Redesigning a minibinder for an RBP11-like protein from Lotharella

The target was a DNA-directed RNA polymerase RBP11-like dimerisation domain-containing protein from Lotharella, possibly just one domain of it. All structures and effects on binding described here were computed, and none was measured in a laboratory.

Target sequence: MYFTHKILIEGENYTLGNLIIFFFKKNYFVKYSNYEVLHPLREVLLLYITIKKDSKIHIILRDCLKVIKIFLKLLIKIIMKNTDIK

Starting minibinder, 92 residues: MNIKEILKFIFIFLDELVDLMKKFEEIQKNKDDDGDDARQFNLLFKILRIIKAMLMFIKFNGGNSDPKKAEKLMKALKDSIDEFREAVEEAQ

Here is the predicted structure of the unmutated complex.
């Protein structure tokens, strides 16, 4: 019923990994997500995403974008509160 | 850079990121069931790289910065936004 996607991301480490997992864990269609940094000195991130086998990637992406937009709106509010921007 | 200057700088990139996300969403409306799983996730990862670069820039410059590190983080932010802009333009 569930399928685990493995995605290799070069040039990244735990910093992006933590951010990816933060947004994925808020997604209803993502059952499990985690990452590994495959080598201490290398910047290679292996991402594990477990979703329902028949899940449409477009729906998962759309839901993640919705959460990201909420985050960006909050960030914009904080900036406007601390600056003179309208 | 003081905190107000840092936040005004970040706001410019936030404004562009939001605009690019709107363009990407409109492109996705016109496409159904396209691309493989890895390509679709890679677009999401480009957005998250921008957010990472913004947060790192804010964190580093809020703590009294080395000018060379600030320049490096600024370049990383510009490069990440350029990469996403190119992906959106190719999709159009």
């Amino acid at each position: 019923m569930y399928f685990t996607h493995k995605i290799l991301i070069e040039g990244e480490n735990y910093t992006l990994g933590n951010l990816i997992i933060f947004f994925f864990k808020k997604n209803y269609f993502v059952k499990y997500s985690n990452y590994e940094v495959l080598h201490p000195l290398r910047e290679v991130l292996l991402l594990y995403i477990t979703i329902k086998k028949d899940s449409k990637i477009h729906i998962i992406l759309r839901d993640c974008l919705k959460v990201i937009k909420i985050f960006l709106k909050l960030l914009i509010k904080i900036i406007m509160k601390n600056t003179d921007i309208k | 850079m003081n905190i107000k200057e840092i936040l005004k700088f970040i706001f410019i990139f936030l404004d562009e990121l939001v605009d690019l996300m709107k363009k990407f969403e409109e492109i996705q409306k016109n496409k159904d069931d396209d691309g493989d799983d890895a390509r679709q996730f890679n677009l999401l990862f480009k957005i998250l790289r921008i957010i990472k670069a913004m947060l790192m820039f804010i964190k580093f410059n809020g703590g009294n910065s080395d000018p060379k590190k600030a320049e490096k983080l600024m370049k990383a932010l510009k490069d990440s936004i350029d990469e996403f802009r190119e992906a959106v333009e190719e999709a159009q």

The starting design lay against a largely helical surface. In its first helix, Leu7, Phe11, Leu14 and Leu17 covered a stretch from target Leu72 to Ile85, while Glu25 formed a salt bridge with target Lys69. In its second helix, Phe41, Leu44, Phe45 and Leu48 met hydrophobic target residues including Ile7, Ile20, Phe24 and Leu61, and binder Arg49 and Lys52 paired with target Glu12.

Each mutant was made from the best design so far, the incumbent, and compared with it. Residues below belong to the binder unless assigned to the target.

1. The mutant with Lys22 to Glu and Leu44 to Gln was predicted to bind better than the starting design. Lys22 had lacked a steady partner, whereas Glu22 touched target Lys69 and formed a salt bridge with target Lys73. Leu44 had rested against target Phe24, Leu61 and Cys64. Gln44 instead met target His58, Leu61 and Leu65 and hydrogen-bonded to the histidine's backbone. Either new polar interaction could have helped, and both substitutions were carried forward.

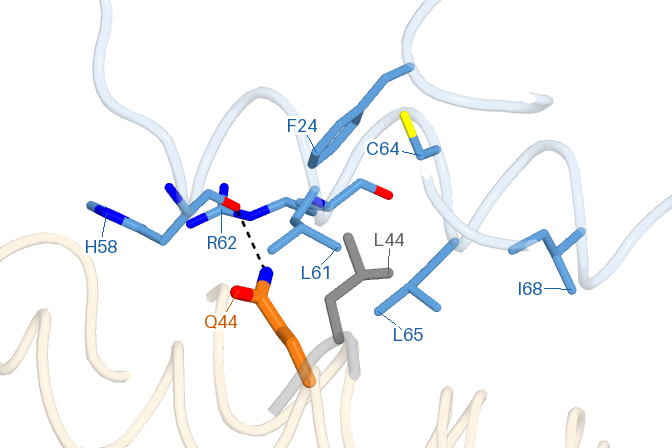
Leu44 to Gln near target Phe24, His58, Leu61 and Leu65, with the old side chain gray, the new one orange and target residues blue. Here and below, any dashes link polar atoms that lie close in one sampled model; the text counts only contacts that most of the models share.

2. Relative to the incumbent, Phe45 to Arg, Ile47 to Phe and Ile51 to Val seemed, in the prediction, to strongly disfavor complex formation. Phe45 had contacted target Ile9, Ile20 and Leu47, while binder Ile47 and Ile51 had touched target Leu65 and Leu19, respectively. The mutant could not be placed reliably and was discarded. Putting a charge among hydrophobic side chains was a plausible cause, although the substitutions were not separated.

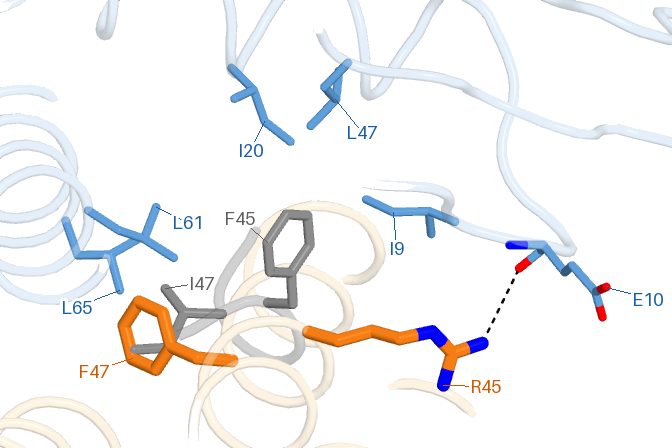
Phe45 to Arg and Ile47 to Phe, with target Ile9, Ile20, Leu47 and Leu65.

3. With Ile47 to Met, Leu48 to Glu and Met54 to Leu, the modelled interaction lost much of its strength against the incumbent. No trustworthy arrangement of the complex emerged. Previously, Ile47 had touched target Leu65, Leu48 had lain against target Ile20 and Leu65, and Met54 had only grazed target Leu72. Glu48 was the likeliest culprit, because a carboxylate is costly to remove from water without a polar partner.

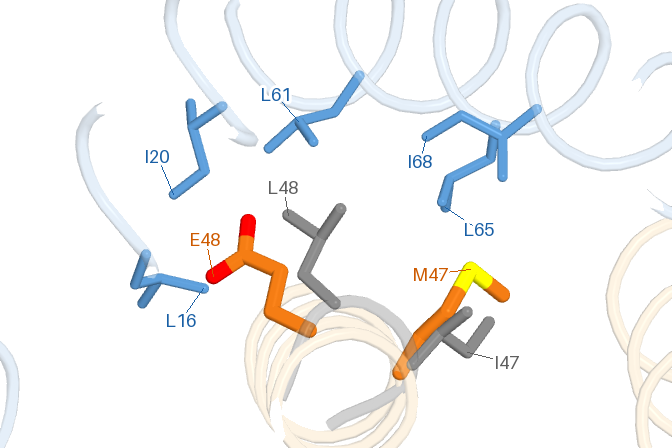
Leu48 to Glu and Ile47 to Met, overlaid on the earlier pose beside target Ile20, Leu61 and Leu65.

4. Assuming the binder acquired Phe11 to Leu, Val18 to Asp and Lys52 to Asn, the complex was expected to be far less stable. The binder shifted, and Leu11 retained the old ring's contacts with target Ile76 and Met80 but not with target Ile79 and Ile85. Asn52 lost the salt bridge to target Glu12. Asp18 gained salt bridges to target Lys69 and Lys73 but gave up valine's contact with target Leu72. The new charge pairs apparently could not repay these losses.

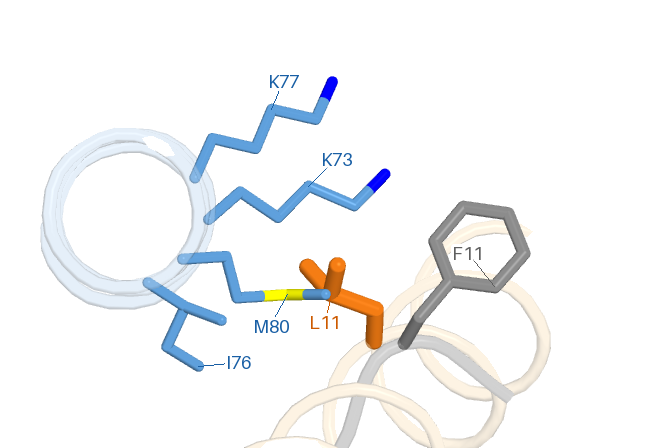
Phe11 to Leu near target Ile76, Lys77 and Met80, with the old binder overlaid on the new pose.

5. The mutant with Leu14 to Met, Asp37 to Glu and Phe41 to His was predicted to bind worse. Met14 preserved the contacts with target Leu72, Leu75 and Ile76. Glu37 stayed beside target His58 but lacked aspartate's salt bridge to target Lys56. His41 exchanged packing against target Ile7, Ile57 and Leu61 for contact with target His58, including a backbone hydrogen bond. No single substitution could be blamed, and the incumbent stood.

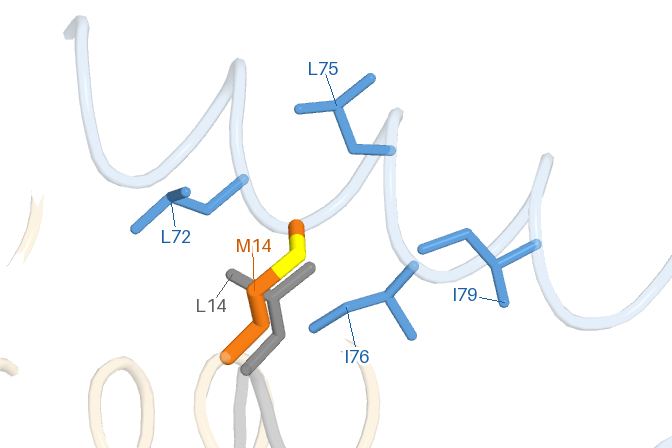
Leu14 to Met, with target Leu72, Leu75, Ile76 and Ile79.

6. Relative to the incumbent, Ala70 to Ile seemed to leave predicted complex formation about the same. This position lay in the third helix, and neither side chain made steady contact with the target, which probably explained the indifference. The substitution was not kept.

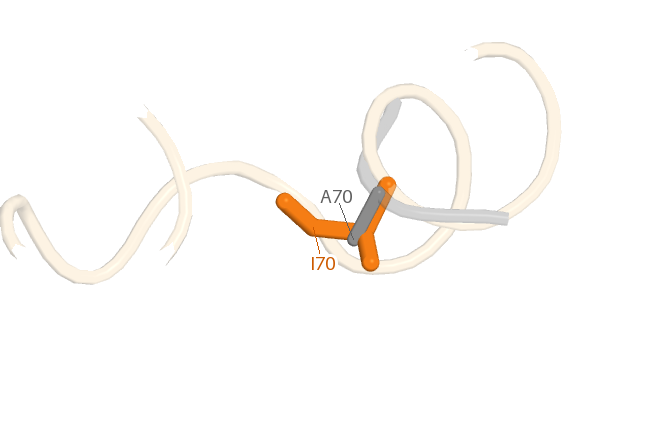
Ala70 to Ile, with no target residue near enough to be drawn.

7. With Glu25 to Gly and Gln44 to Lys, the computed interaction was much weaker than the incumbent's, and the binder's position became uncertain. Glycine removed the side chain that had paired with target Lys69, and it also tends to destabilize helices. Lysine replaced the amide that had bonded to the backbone of target His58, and may have been repelled by target Arg62. Either substitution could have done the damage.

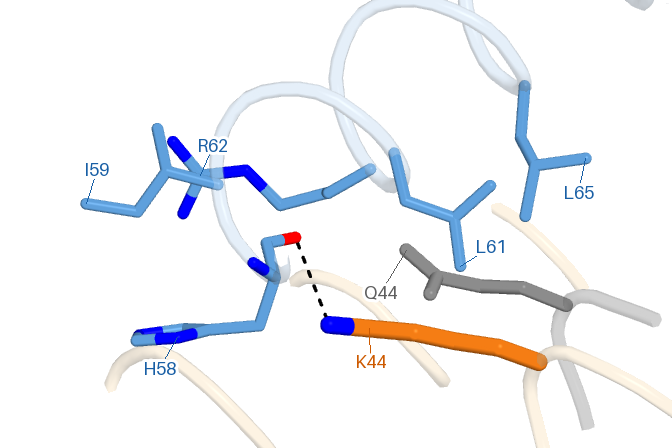
Gln44 to Lys, with target His58, Leu61, Arg62 and Leu65.

8. If the binder acquired Asp15 to Lys, the complex was expected to be more stable. Asp15, in the first helix, had scarcely reached target Ile76, whereas Lys15 packed against it. Lysine carries its charge at the end of a hydrocarbon chain, and that chain probably suited the isoleucine better than a short carboxylate did. This mutant became the incumbent.

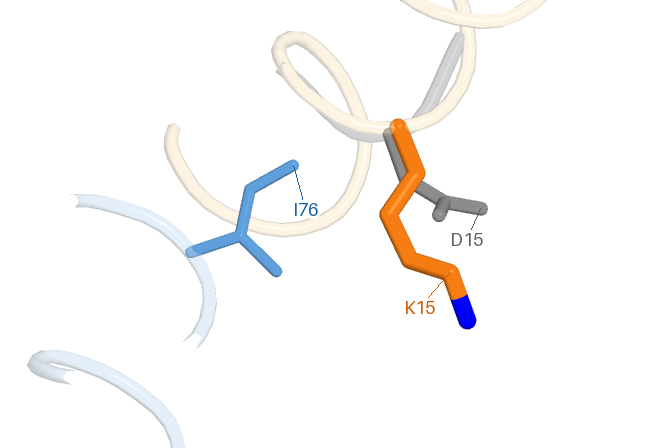
Asp15 to Lys beside target Ile76.

9. The mutant with Glu25 to Arg and Leu48 to Phe was predicted to bind far worse. Arg25 forfeited the salt bridge to target Lys69 and brought a positive charge close to target Arg62. Phe48 kept leucine's contacts with target Ile20 and Leu65 and added target Leu19, Leu61 and Ile68. Either the charge reversal outweighed this broader packing, it seemed, or the ring itself fitted poorly.

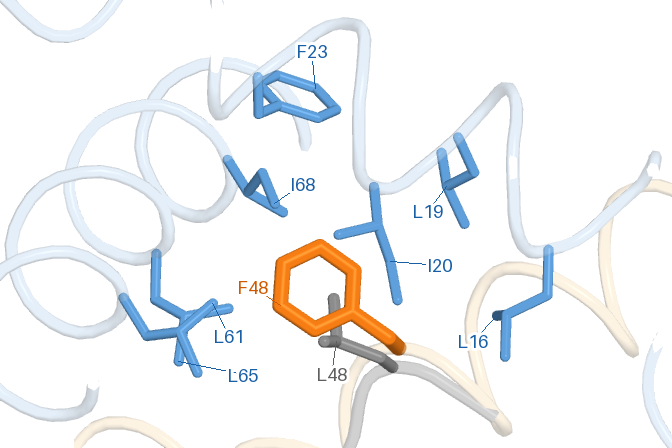
Leu48 to Phe among target Leu19, Ile20, Leu61, Leu65 and Ile68.

10. Relative to the incumbent, Met21 to Phe appeared to disfavor formation of the modelled complex. Both side chains reached from the first helix to target Leu65 and Lys69. Nearby, however, Val18 lost its packing against target Lys69, Gln28 against target Arg62, and Gln44 against target His58. The rigid ring may have disturbed a fit that flexible methionine allowed.

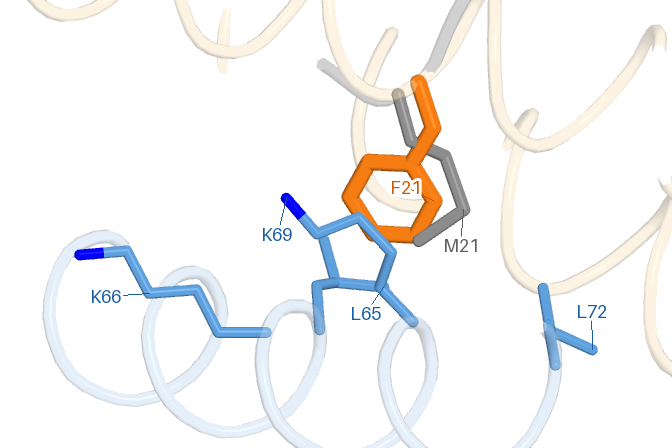
Met21 to Phe, with target Leu65, Lys66, Lys69 and Leu72.

11. The predicted interaction of the Phe41 to Ala mutant kept roughly the strength of the incumbent's. Phe41 had packed against target Ile7, Ile57 and Leu61, while alanine only brushed the surface. The ring thus appeared dispensable, perhaps because Phe45 took over the contact with target Ile7. The incumbent was retained.

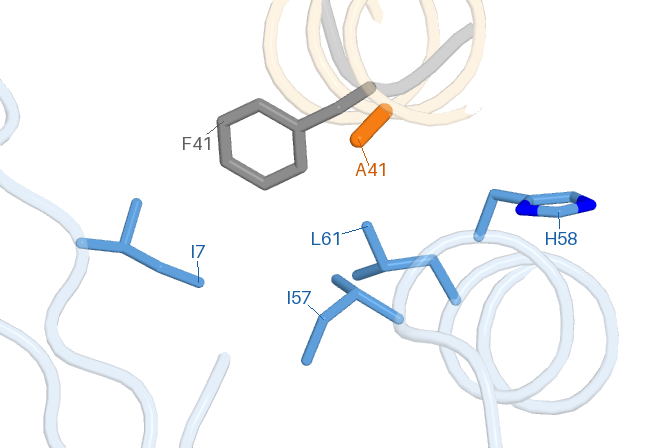
Phe41 to Ala, with target Ile7, Ile57, His58 and Leu61.

12. Assuming the binder acquired Gln28 to Glu, the complex was expected to be about as stable as before. Gln28 already touched target Arg62, and glutamate added a salt bridge to it. Such a pair can gain little when its attraction merely offsets lost interactions with water, as may have happened here. Gln28 stayed.

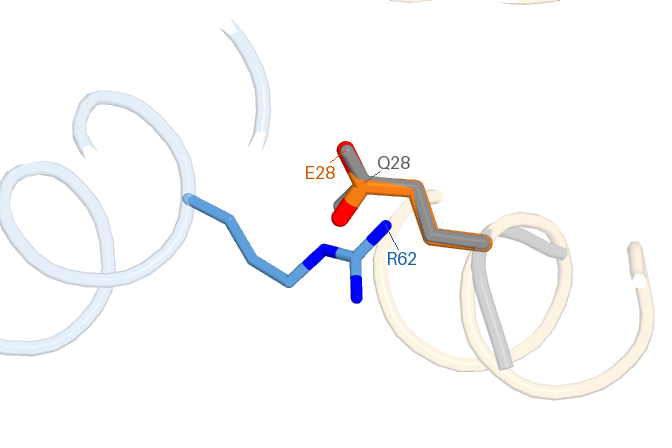
Gln28 to Glu beside target Arg62.

13. The mutant with Phe11 to Lys and Gln44 to Leu was predicted to bind far worse. Lys11 still reached target Ile79 and Ile85 but lost target Ile76, Met80 and Lys86. Leu44 touched target Phe24 and Leu65 and could not make the hydrogen bond to target His58. Each binding helix had probably lost an anchor, although their shares of the cost were unknown.

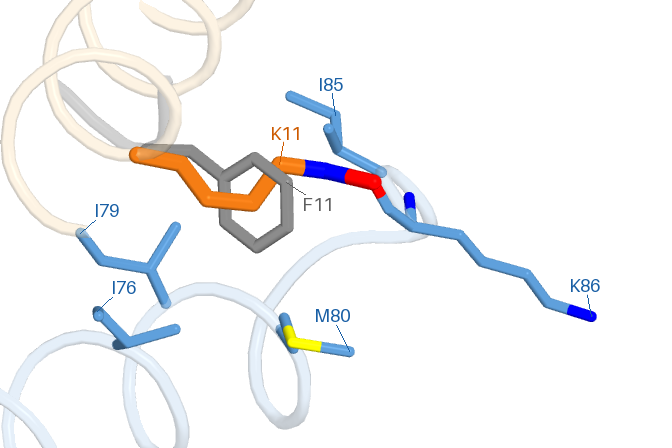
Phe11 to Lys, with target Ile76, Ile79, Met80, Ile85 and Lys86.

14. Relative to the incumbent, Leu7 to Asn, Leu17 to Met and Gln44 to Glu were computed to strongly disfavor complex formation. Asn7 met target Thr83, which leucine had only skimmed, while Met17 loosened the contact with target Leu72. Glu44 remained against target Leu61 and Leu65 but lost the bond to target His58. Charged glutamate resembles glutamine in shape but cannot donate a hydrogen bond, which may have contributed.

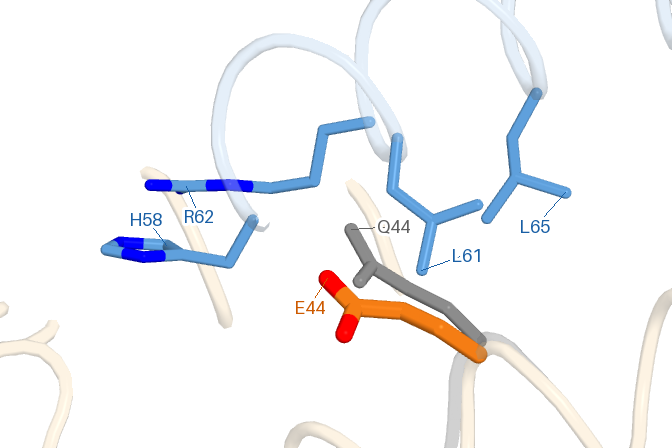
Gln44 to Glu, with target His58, Leu61, Arg62 and Leu65.

15. With Met21 to Trp, Glu25 to Tyr and Gln44 to Tyr, the modelled interaction lost strength against the incumbent. Trp21 kept the contacts with target Leu65 and Lys69. Tyr25 gave up the salt bridge to target Lys69 and merely grazed target Lys66, although Glu22 now paired with the freed lysine. Tyr44 covered glutamine's site and target Arg62 without the backbone hydrogen bond. Aromatic bulk seemed a poor replacement for these polar interactions.

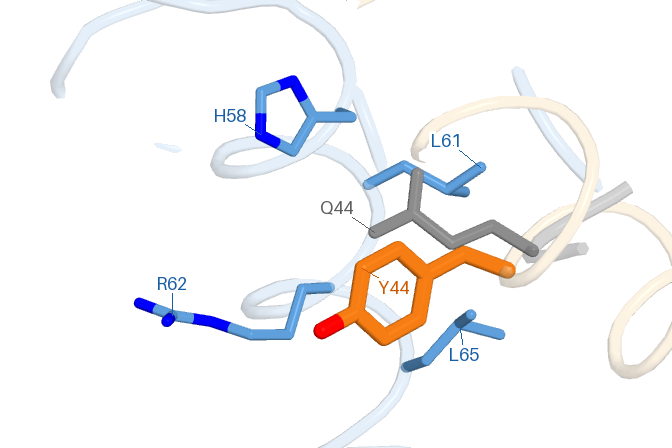
Gln44 to Tyr, with target His58, Leu61, Arg62 and Leu65.

16. If the binder acquired Asp37 to Glu, Phe45 to Met and Ile51 to Val, the complex was expected to be more stable. Glu37 kept the contact with target His58 and made a salt bridge to target Lys56 that the incumbent lacked. Met45, like phenylalanine, rested on target Ile9. Val51 kept target Ile68 and exchanged target Leu72 for target Leu19. Glu37 and Val51 had each appeared in a rejected mutant, so the gain could be credited only to the combination, which became the incumbent.

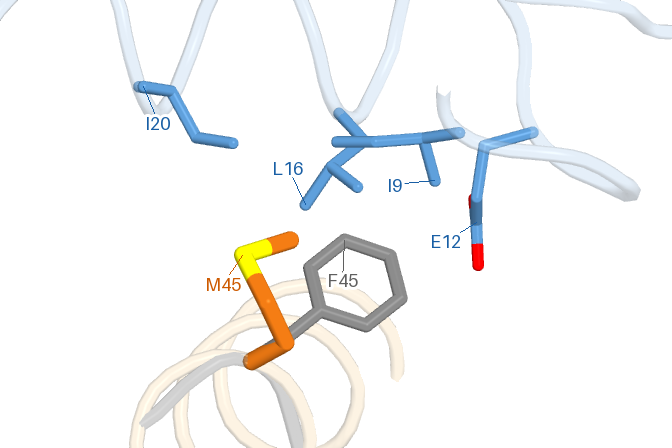
Phe45 to Met, with target Ile9, Glu12, Leu16 and Ile20.

17. The mutant with Phe41 to Leu and Arg49 to Tyr was predicted to bind worse. Leu41 touched target Ile57 and His58 but no longer reached target Ile7 or Leu61, and Glu37 parted from target Lys56. Tyr49 still touched target Glu12, but lost arginine's salt bridge to it and hydrogen bond to the backbone of target Glu10. Since alanine had been tolerated at position 41, losing Arg49 was the likelier cause.

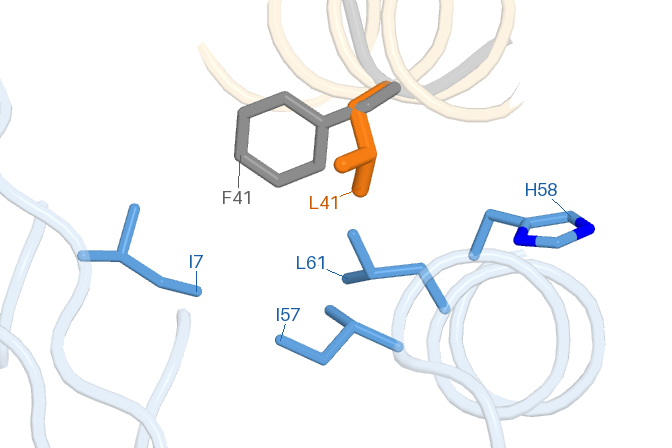
Phe41 to Leu, with target Ile7, Ile57, His58 and Leu61.

The best design overall was mutant 16, which carried Asp15 to Lys, Lys22 to Glu, Asp37 to Glu, Leu44 to Gln, Phe45 to Met and Ile51 to Val. It was predicted to bind far better than the starting design, through a confidently modelled interface.

Final sequence: MNIKEILKFIFIFLKELVDLMEKFEEIQKNKDDDGDEARQFNLQMKILRIVKAMLMFIKFNGGNSDPKKAEKLMKALKDSIDEFREAVEEAQ

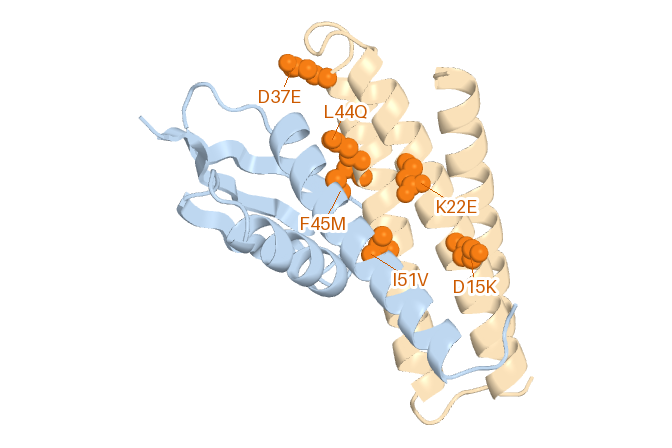
The final complex, with the target pale blue, the binder pale orange and side chains that differ from the start as orange spheres.

On the first helix, the predictions favored hydrophobic side chains at Phe11, Leu14, Val18 and Met21, facing the target from Leu65 to Ile85. Beside them, the acidic Glu22 and Glu25 paired with target Lys73 and Lys69. The clearest evidence came from single substitutions, which favored lysine over aspartate at position 15 and methionine over phenylalanine at position 21.

On the second helix, the predictions favored designs with Gln44 bonded to the backbone of target His58, nonpolar residues at positions 45, 47, 48 and 51, Glu37 near target Lys56, and the basic Arg49 and Lys52 beside target Glu12. These preferences were inferred from combined substitutions and were therefore less certain. With the same caution, the predictions argued against charges at positions 11, 18, 45 and 48, and against replacing Glu25, Gln44 or Arg49. The ring at position 41, an added salt bridge at position 28 and a larger side chain at position 70 made little predicted difference.